# Substitutions in a nanobody designed against a bacterial transcriptional regulator

The target was a bacterial transcriptional regulator with the sequence: MANEICPVRDVIARISDKWSILSIYALGAYGKLRFSELIHKIDGISHRMLTVTLRNLEGDGYIKRTVYAEVPPRVDYELTELGRSLMQELSGIIGWAEKNGKEILAFRNKK

The starting nanobody, numbered sequentially along its chain, was: QVQLVESGGGLVQAGGSLRLSCAASGSNFRLMVMGWYRQAPGKQRDFLAVILFLGNAEYADSVKGRFTISRDNAKNTAYLQMNSLKVEDTAVYYCAARPGTNLDTIYWGQGTQVTVSS

The two are predicted to dock like this:
């Protein structure tokens, strides 16, 4: 009965930000992409923020970074199997939000 | 900018079928969340269906089992197949797109009239 409950909250917190969600979506929709391609798929993301986002996603095992020995070197990003599984769950939540969003906002605005 | 053009509306007998199309212009169609809504005279615009870029879909309870949303990424087009139509399905039908590039914006088509006669 150790601290097994904490990992759920931490896992959710680390993937709940806009940039993580949009990065996972772009890689899922288009497959393998370079950094420069990703930055054009995500409106308003800075080079620094995408760098931080990709490092965090790689560190948690949702994406993998592959370096090809070319001149100049090519670096590609893609979802891992775990990343694709997460993308499916996120897609379900977004679909739910699209279906129910009007009702939720109506309750919020009842003050 | 995303522009959406609906087509396929018209007059159909109750019990009949109709297929609506929504052609989207702009980049990144694969990232778009595509949806269909309808608005009857004097009523609010109602959610009908949404399809995500993976092809998973959600439906309003009122149309589940009768309507099917789909997408063709090669043609930048979303579809709404409507079967077993009822008089109460009469409305203006709107295509909507939410770009996956930011998830904050929604674009609307101009609508197409569907009239179901008894």
């Amino acid at each position: 009965m150790a601290n097994e409950i904490c990992p759920v909250r931490d896992v959710i917190a680390r993937i709940s930000d806009k940039w993580s969600i949009l990065s996972i979506y772009a890689l899922g929709a288009y497959g393998k992409l370079r950094f420069s391609e990703l930055i054009h798929k995500i409106d308003g993301i800075s080079h620094r923020m995408l760098t931080v986002t990709l490092r965090n996603l790689e560190g948690d095992g949702y994406i993998k970074r592959t370096v090809y020995a070319e001149v100049p070197p090519r670096v590609d990003y893609e979802l891992t199997e775990l990343g694709r599984s997460l993308m499916q769950e996120l897609s379900g939540i977004i679909g739910w939000a699209e279906k129910n969003g009007k009702e939720i906002l109506a309750f919020r605005n009842k003050k | 900018q995303v522009q959406l053009v609906e087509s396929g509306g018209g007059l159909v007998q109750a019990g009949g079928s109709l297929r609506l199309s929504c052609a989207a212009s702009g980049s990144n169609f694969r990232l778009m969340v595509m949806g269909w809504y309808r608005q009857a005279p004097g009523k609010q615009r109602d959610f009908l269906a949404v399809i995500l870029f993976l092809g998973n879909a959600e439906y309003a309870d009122s149309v589940k089992g009768r309507f099917t949303i789909s997408r063709d990424n090669a043609k930048n087009t979303a579809y709404l197949q409507m079967n077993s139509l009822k008089v109460e399905d009469t409305a203006v039908y709107y295509c909507a797109a939410r770009p996956g590039t930011n998830l904050d914006t929604i674009y609307w088509g101009q609508g197409t009239q569907v009239t179901v006669s008894s």

Every structure described here was computed, and every binding outcome was inferred from those models, not measured.

1. Substituting T to V at position 101, in CDR3 of the starting nanobody, was predicted to weaken binding. T101 had rested against target K41 and D43, hydrogen bonding to D43 both between backbones and through a side-chain contact. Valine, similar in shape but without a hydroxyl, lay against target L22 and Y25 instead, and binder N28 lost its hydrogen bond to target K41. The nonpolar contacts apparently did not make up for the polar ones.

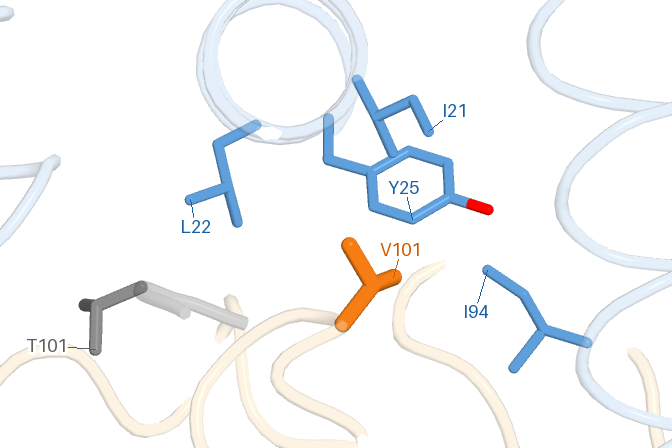
T to V at position 101, with the earlier binder overlaid on the new pose, showing the old side chain in gray, the new one in orange and target I21, L22, Y25 and I94 in blue. Only one of the repeated predictions is pictured each time, with dashes for its possible hydrogen bonds; the text goes by what most predictions agree on, which may be fewer bonds.

2. With L to M at position 54, in CDR2, predicted affinity rose above that of the starting design. Leucine had touched M87 and Q88 on a target helix, whereas the longer, more flexible methionine touched only Q88, so the contacts did not explain the gain. This variant became the best design so far, and M54 was carried forward.

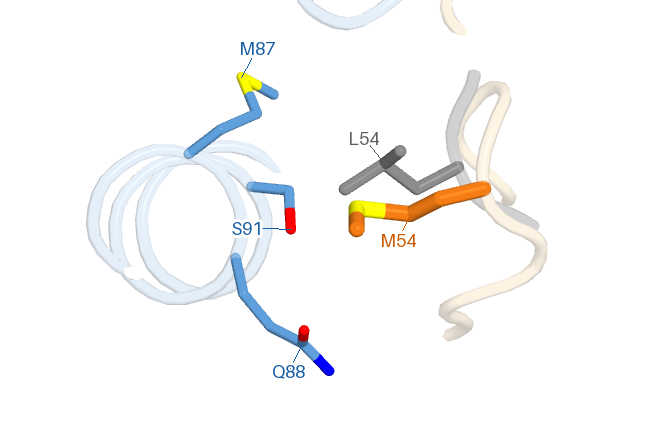
L to M at position 54, beside target M87, Q88 and S91.

3. The calculation strongly disfavored T to M at position 101. Methionine left target K41 and D43 for a hydrophobic patch formed by target I21, L22, Y25 and I94. The hydrogen bonds from binder positions 101 and 102 to target D43 disappeared, as did that from binder N28 to target K41. As with valine, a nonpolar side chain seemed to draw the loop away from its polar anchor.

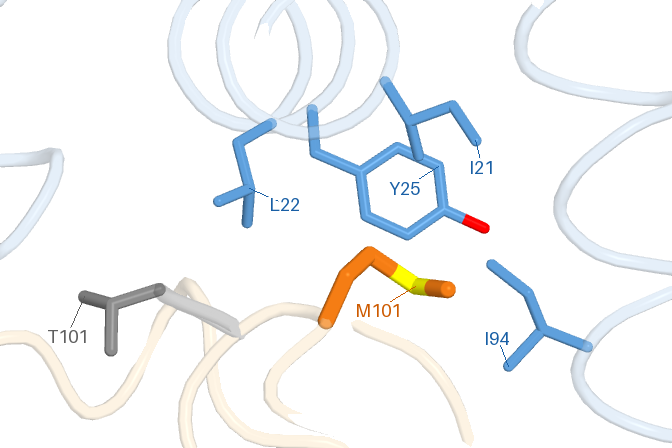
T to M at position 101, with the earlier binder overlaid on the new pose, near target I21, L22, Y25 and I94.

4. Predicted affinity fell with N to M at position 28, in CDR1. The asparagine had hydrogen bonded to target Y30 and K41, whereas methionine merely leaned against K41. Binder T101 also lost its hold on target D43, bonding to the backbone of target K41 instead. The loss of the asparagine's bonds probably contributed, perhaps together with this change in CDR3.

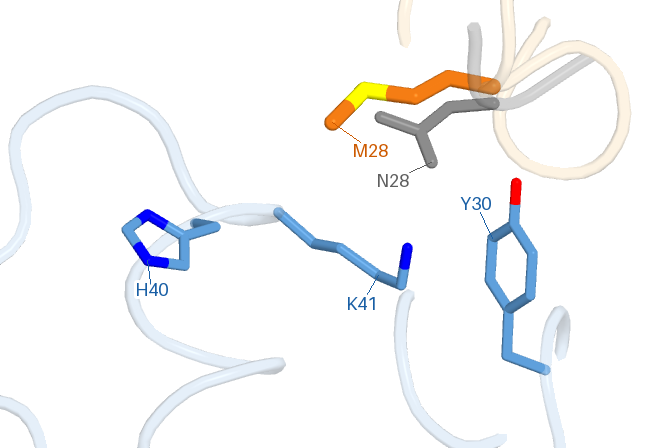
N to M at position 28, beside target Y30, H40 and K41.

5. Substituting N to D at position 102, in CDR3, was predicted to be very harmful. N102 had hydrogen bonded to target D43, but aspartate kept no stable contact with the target. An amide can donate a hydrogen bond to a carboxylate, whereas a second carboxylate cannot and would be expected to repel it.

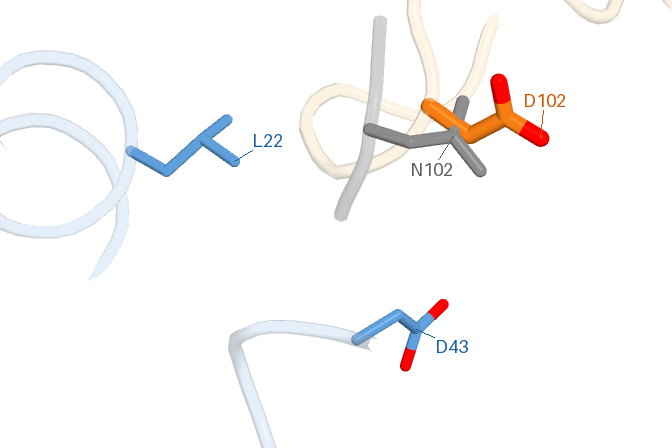
N to D at position 102, with target L22 and D43.

6. For R to K at position 98, in CDR3, predicted affinity was much lower than for the best design so far. Binder R98 had lain against target E98 and formed a salt bridge with it. The lysine variant could not be placed reliably on the target, leaving its contacts unknown. Positive charge alone appeared insufficient, perhaps because arginine's reach and broad hydrogen-bonding group were needed.

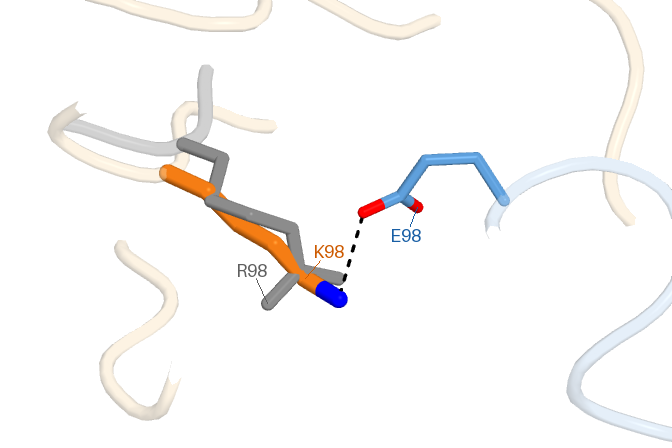
R to K at binder position 98, with target E98.

7. The substitution L to P at position 103, in CDR3, was predicted to weaken binding greatly. In the best design so far, leucine sat against the hydrophobic target residues L22 and I94. The variant adopted a different pose, with proline against target R84. Losing leucine's nonpolar bulk was a likely cause, and proline's constraint on the backbone may have added to it.

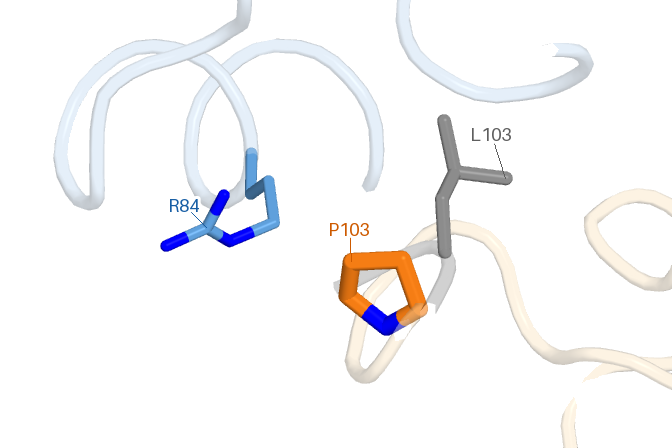
L to P at position 103, with the earlier binder overlaid on the new pose, near target R84.

8. Predicted affinity fell sharply with F to M at position 53, in CDR2. The phenyl ring had covered target Y25, G28, A29 and M87, of which methionine retained only Y25. Binder N28 also lost its hydrogen bond to target K41. A broad, rigid ring seemed better suited to spanning these helical segments than a narrow, flexible chain.

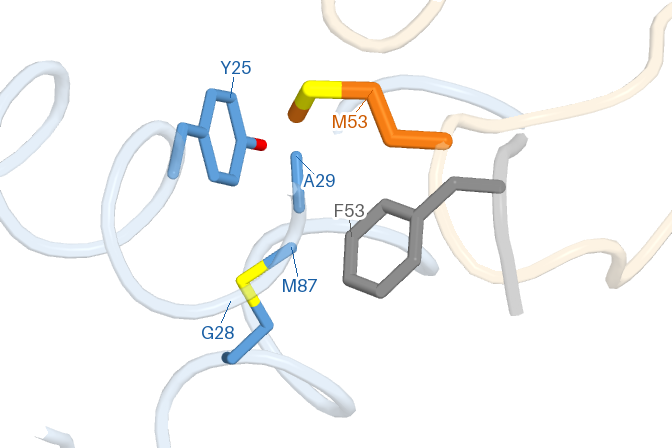
F to M at position 53, among target Y25, G28, A29 and M87.

9. Substituting E to L at position 58, in CDR2, was predicted to be harmless, with no clear gain. Leucine kept the contact with target G95 and added W96. Elsewhere, binder M54 reached target S91, while binder L52 left target Y25. The negative charge thus seemed dispensable, but the best design so far was unchanged and kept E58.

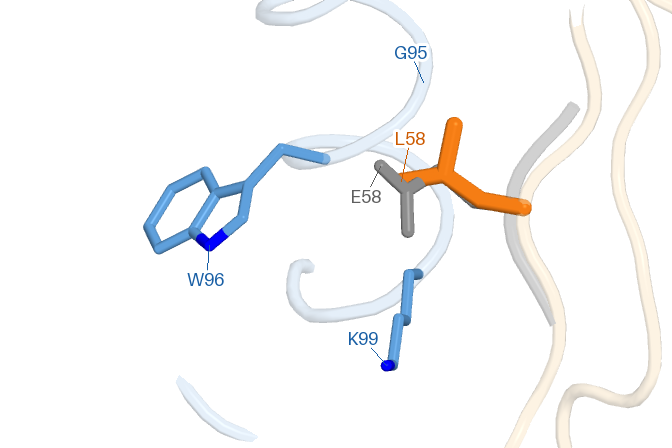
E to L at position 58, beside target G95, W96 and K99.

10. The variant with T to L at position 101 was strongly disfavored by the calculation. Leucine settled against target L22, Y25 and I94, and neither it nor binder N102 hydrogen bonded to target D43. Binder L103 also lost contact with target L22. The new leucine therefore appeared to give up the polar anchor for a surface that L103 had already partly covered.

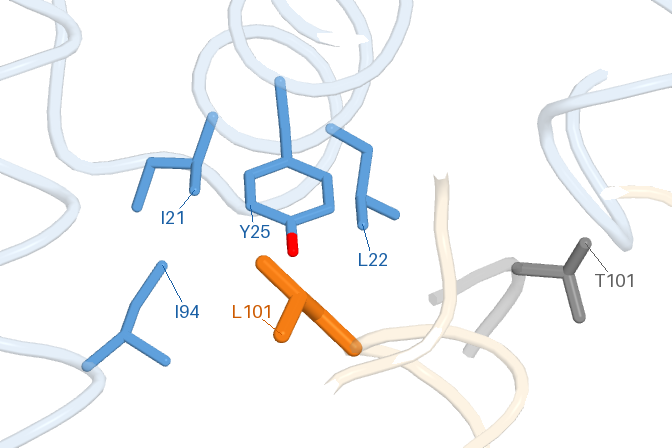
T to L at position 101, with the earlier binder overlaid on the new pose, near target I21, L22, Y25 and I94.

11. With L to T at position 103, predicted affinity was far lower. Leucine had engaged target L22 and I94, but the threonine variant yielded no trustworthy arrangement of the complex to compare. Together with the proline result, this suggested that the site called for a sizeable hydrophobic side chain.

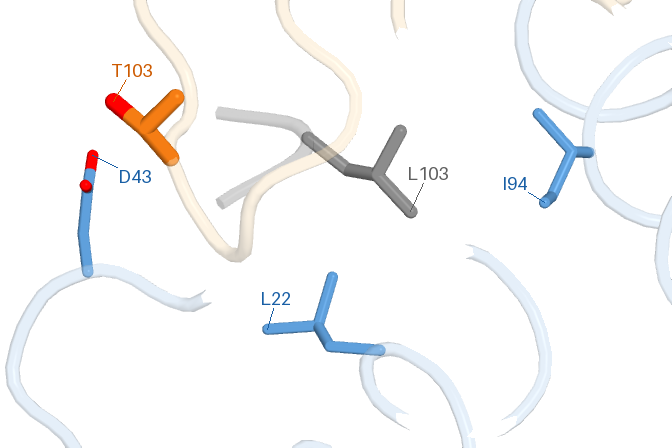
L to T at position 103, with the variant overlaid on the earlier pose, near target L22, D43 and I94.

12. Substituting N to T at position 28 was predicted to weaken binding. Threonine only grazed target Y30, and the asparagine's hydrogen bonds to target Y30 and K41 were gone. Although polar, the shorter side chain probably could not reach the partners of the amide.

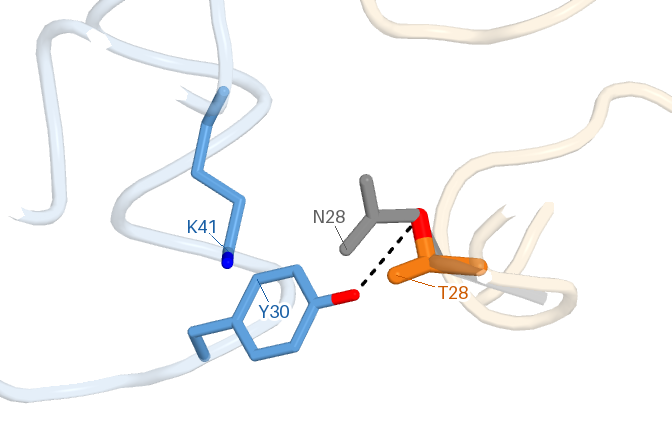
N to T at position 28, beside target Y30 and K41.

13. The substitution N to Y at position 102 was predicted to be very harmful. Tyrosine lay against target I21 in place of the hydrogen bond to target D43. Neighboring binder T101 also lost its bonds to D43 and its contact with target K41, suggesting that the bulky ring unseated this part of the loop.

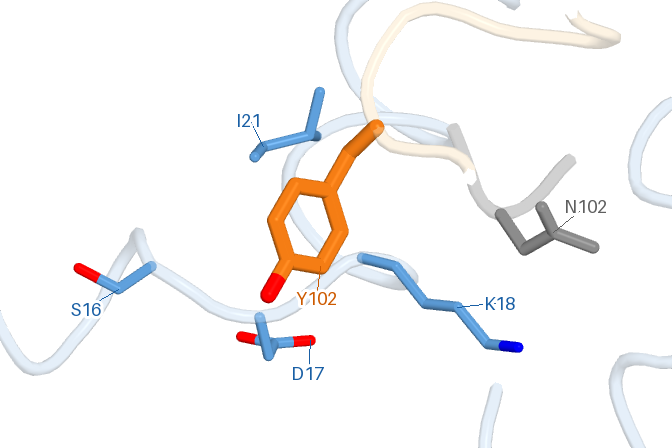
N to Y at position 102, with the earlier binder overlaid on the new pose, near target S16, D17, K18 and I21.

14. Predicted affinity fell steeply with G to S at position 100, in CDR3. Glycine had made only glancing contact with target L22, Y25 and K41. Serine pressed against Y25, but binder L31 lost contact with target A26 and K41, and binder N28 no longer bonded to K41. There may have been too little room for a side chain, or the loop may have needed glycine's backbone freedom.

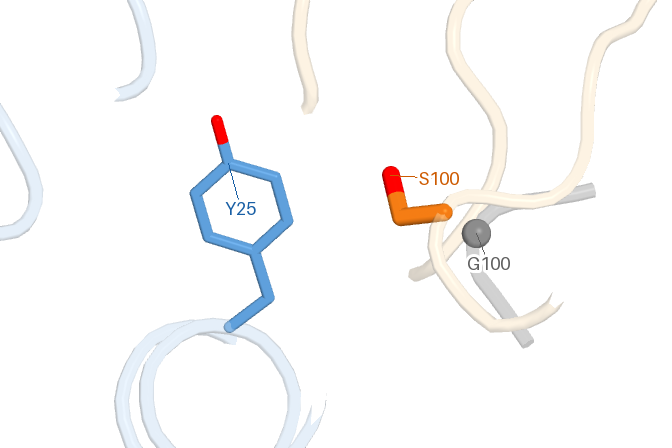
G to S at position 100, beside target Y25.

15. The calculation heavily disfavored N to L at position 102. Leucine resembles asparagine in size, but its side chain cannot hydrogen bond to target D43. The position of this variant on the target was too uncertain to interpret. Like aspartate and tyrosine, however, it pointed to a specific need for the small amide.

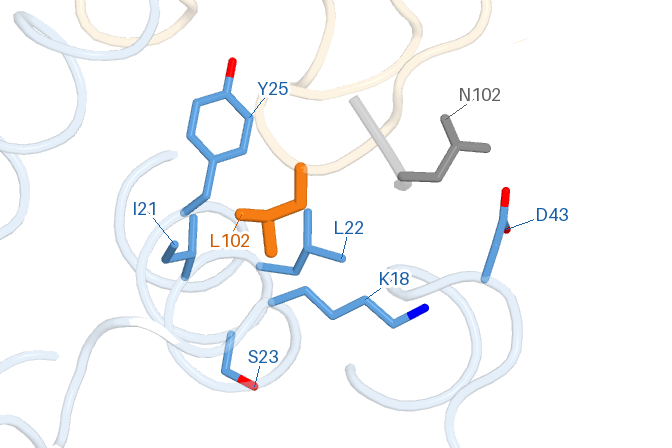
N to L at position 102, with the variant overlaid on the earlier pose, near target K18, I21, L22, S23, Y25 and D43.

16. Substituting L to G at position 52, in CDR2, was predicted to weaken binding greatly. Leucine had nestled against target Y25, S91 and I94, whereas glycine made no lasting contact. Binder N56 gained contact with S91, but binder L31 left Y25 and binder N28 lost its bond to target K41. Removing the side chain probably left a hydrophobic gap and may have loosened the loop.

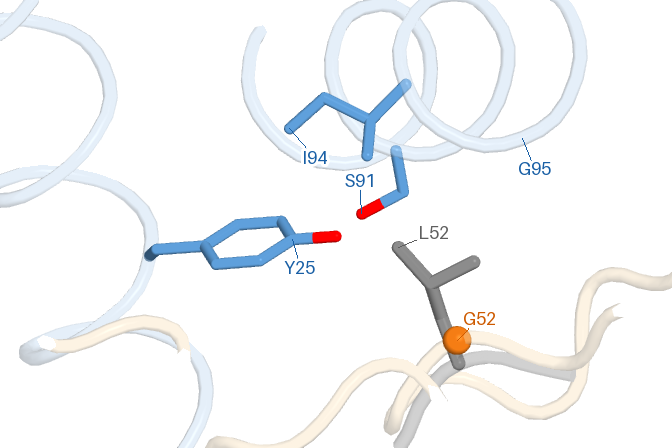
L to G at position 52, among target Y25, S91, I94 and G95.

17. For R to Q at position 98, predicted affinity was much lower. Neutral glutamine could not reproduce the salt bridge to target E98, and no dependable model of the complex emerged. Since lysine had also been strongly disfavored, both the charge and the geometry of arginine plausibly mattered.

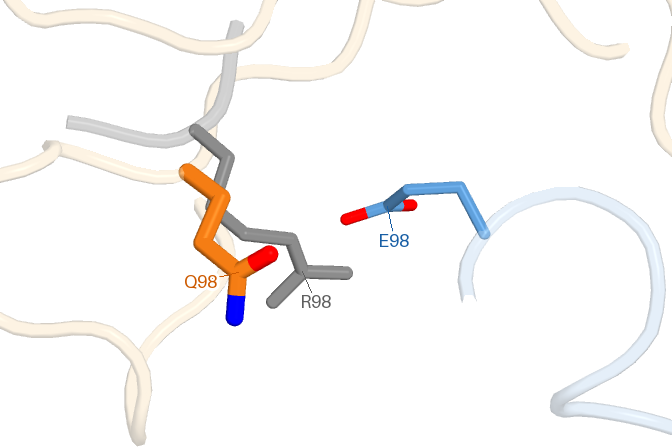
R to Q at binder position 98, with target E98.

18. Substituting F to W at position 29, in CDR1, was predicted to strengthen binding greatly. Phenylalanine had only brushed target Y30, whereas tryptophan lay against target K41, whose long, positively charged side chain suits a large aromatic face. New backbone hydrogen bonds linked binder R30 to target Y25 and Y30, and binder M32 to target Y25. Binder N28 lost its bond to K41, and binder L31 its packing with target Y25 and A26. CDR1 appeared to have resettled in a way that outweighed these losses, and W29 was retained.

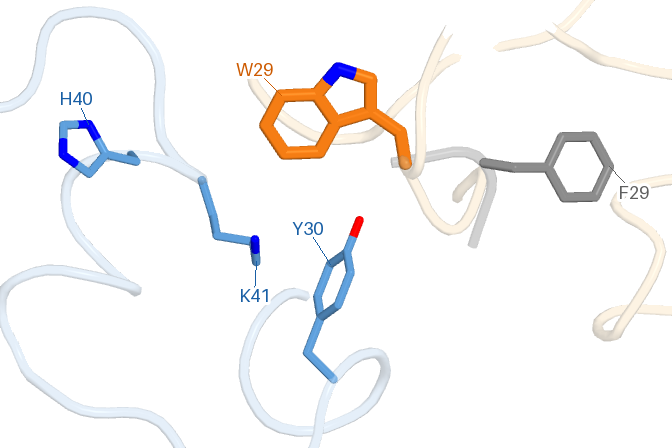
F to W at position 29, beside target Y30, H40 and K41.

The best design overall combined L to M at position 54 with F to W at position 29. Its interface was modelled with confidence, and its predicted affinity was far higher than that of the starting nanobody.

Its sequence was: QVQLVESGGGLVQAGGSLRLSCAASGSNWRLMVMGWYRQAPGKQRDFLAVILFMGNAEYADSVKGRFTISRDNAKNTAYLQMNSLKVEDTAVYYCAARPGTNLDTIYWGQGTQVTVSS

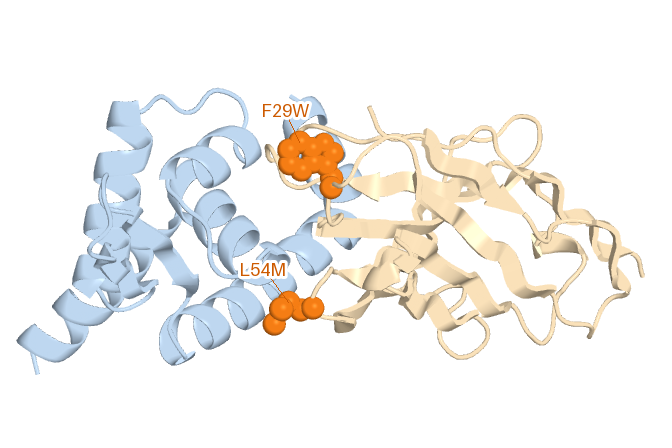
The final complex, with the target in pale blue, the binder in pale orange and the substituted side chains W29 and M54 as orange spheres.

Taken together, the predictions favored a binder that covered the target's hydrophobic helical surface and anchored itself to the nearby acidic residues. The cover came from leucine at binder positions 52 and 103 and an aromatic ring at 53, set against target L22, Y25, A29 and I94. The anchors were arginine at binder position 98, paired with target E98, and threonine at 101 and asparagine at 102, hydrogen bonded to target D43. Glycine was preferred to serine at binder position 100. The predicted gains came from methionine at 54, beside target Q88, and especially from tryptophan at 29, against target K41.

The calculations argued against nonpolar side chains at binder position 101, against reducing hydrophobic coverage at 52, 53 or 103, and against even conservative replacements at 98 or 102. Asparagine was favored at binder position 28 alongside F29, although its bond to target K41 was absent from the best design. Binder position 58 was more permissive, with similar predicted affinity for glutamate and leucine.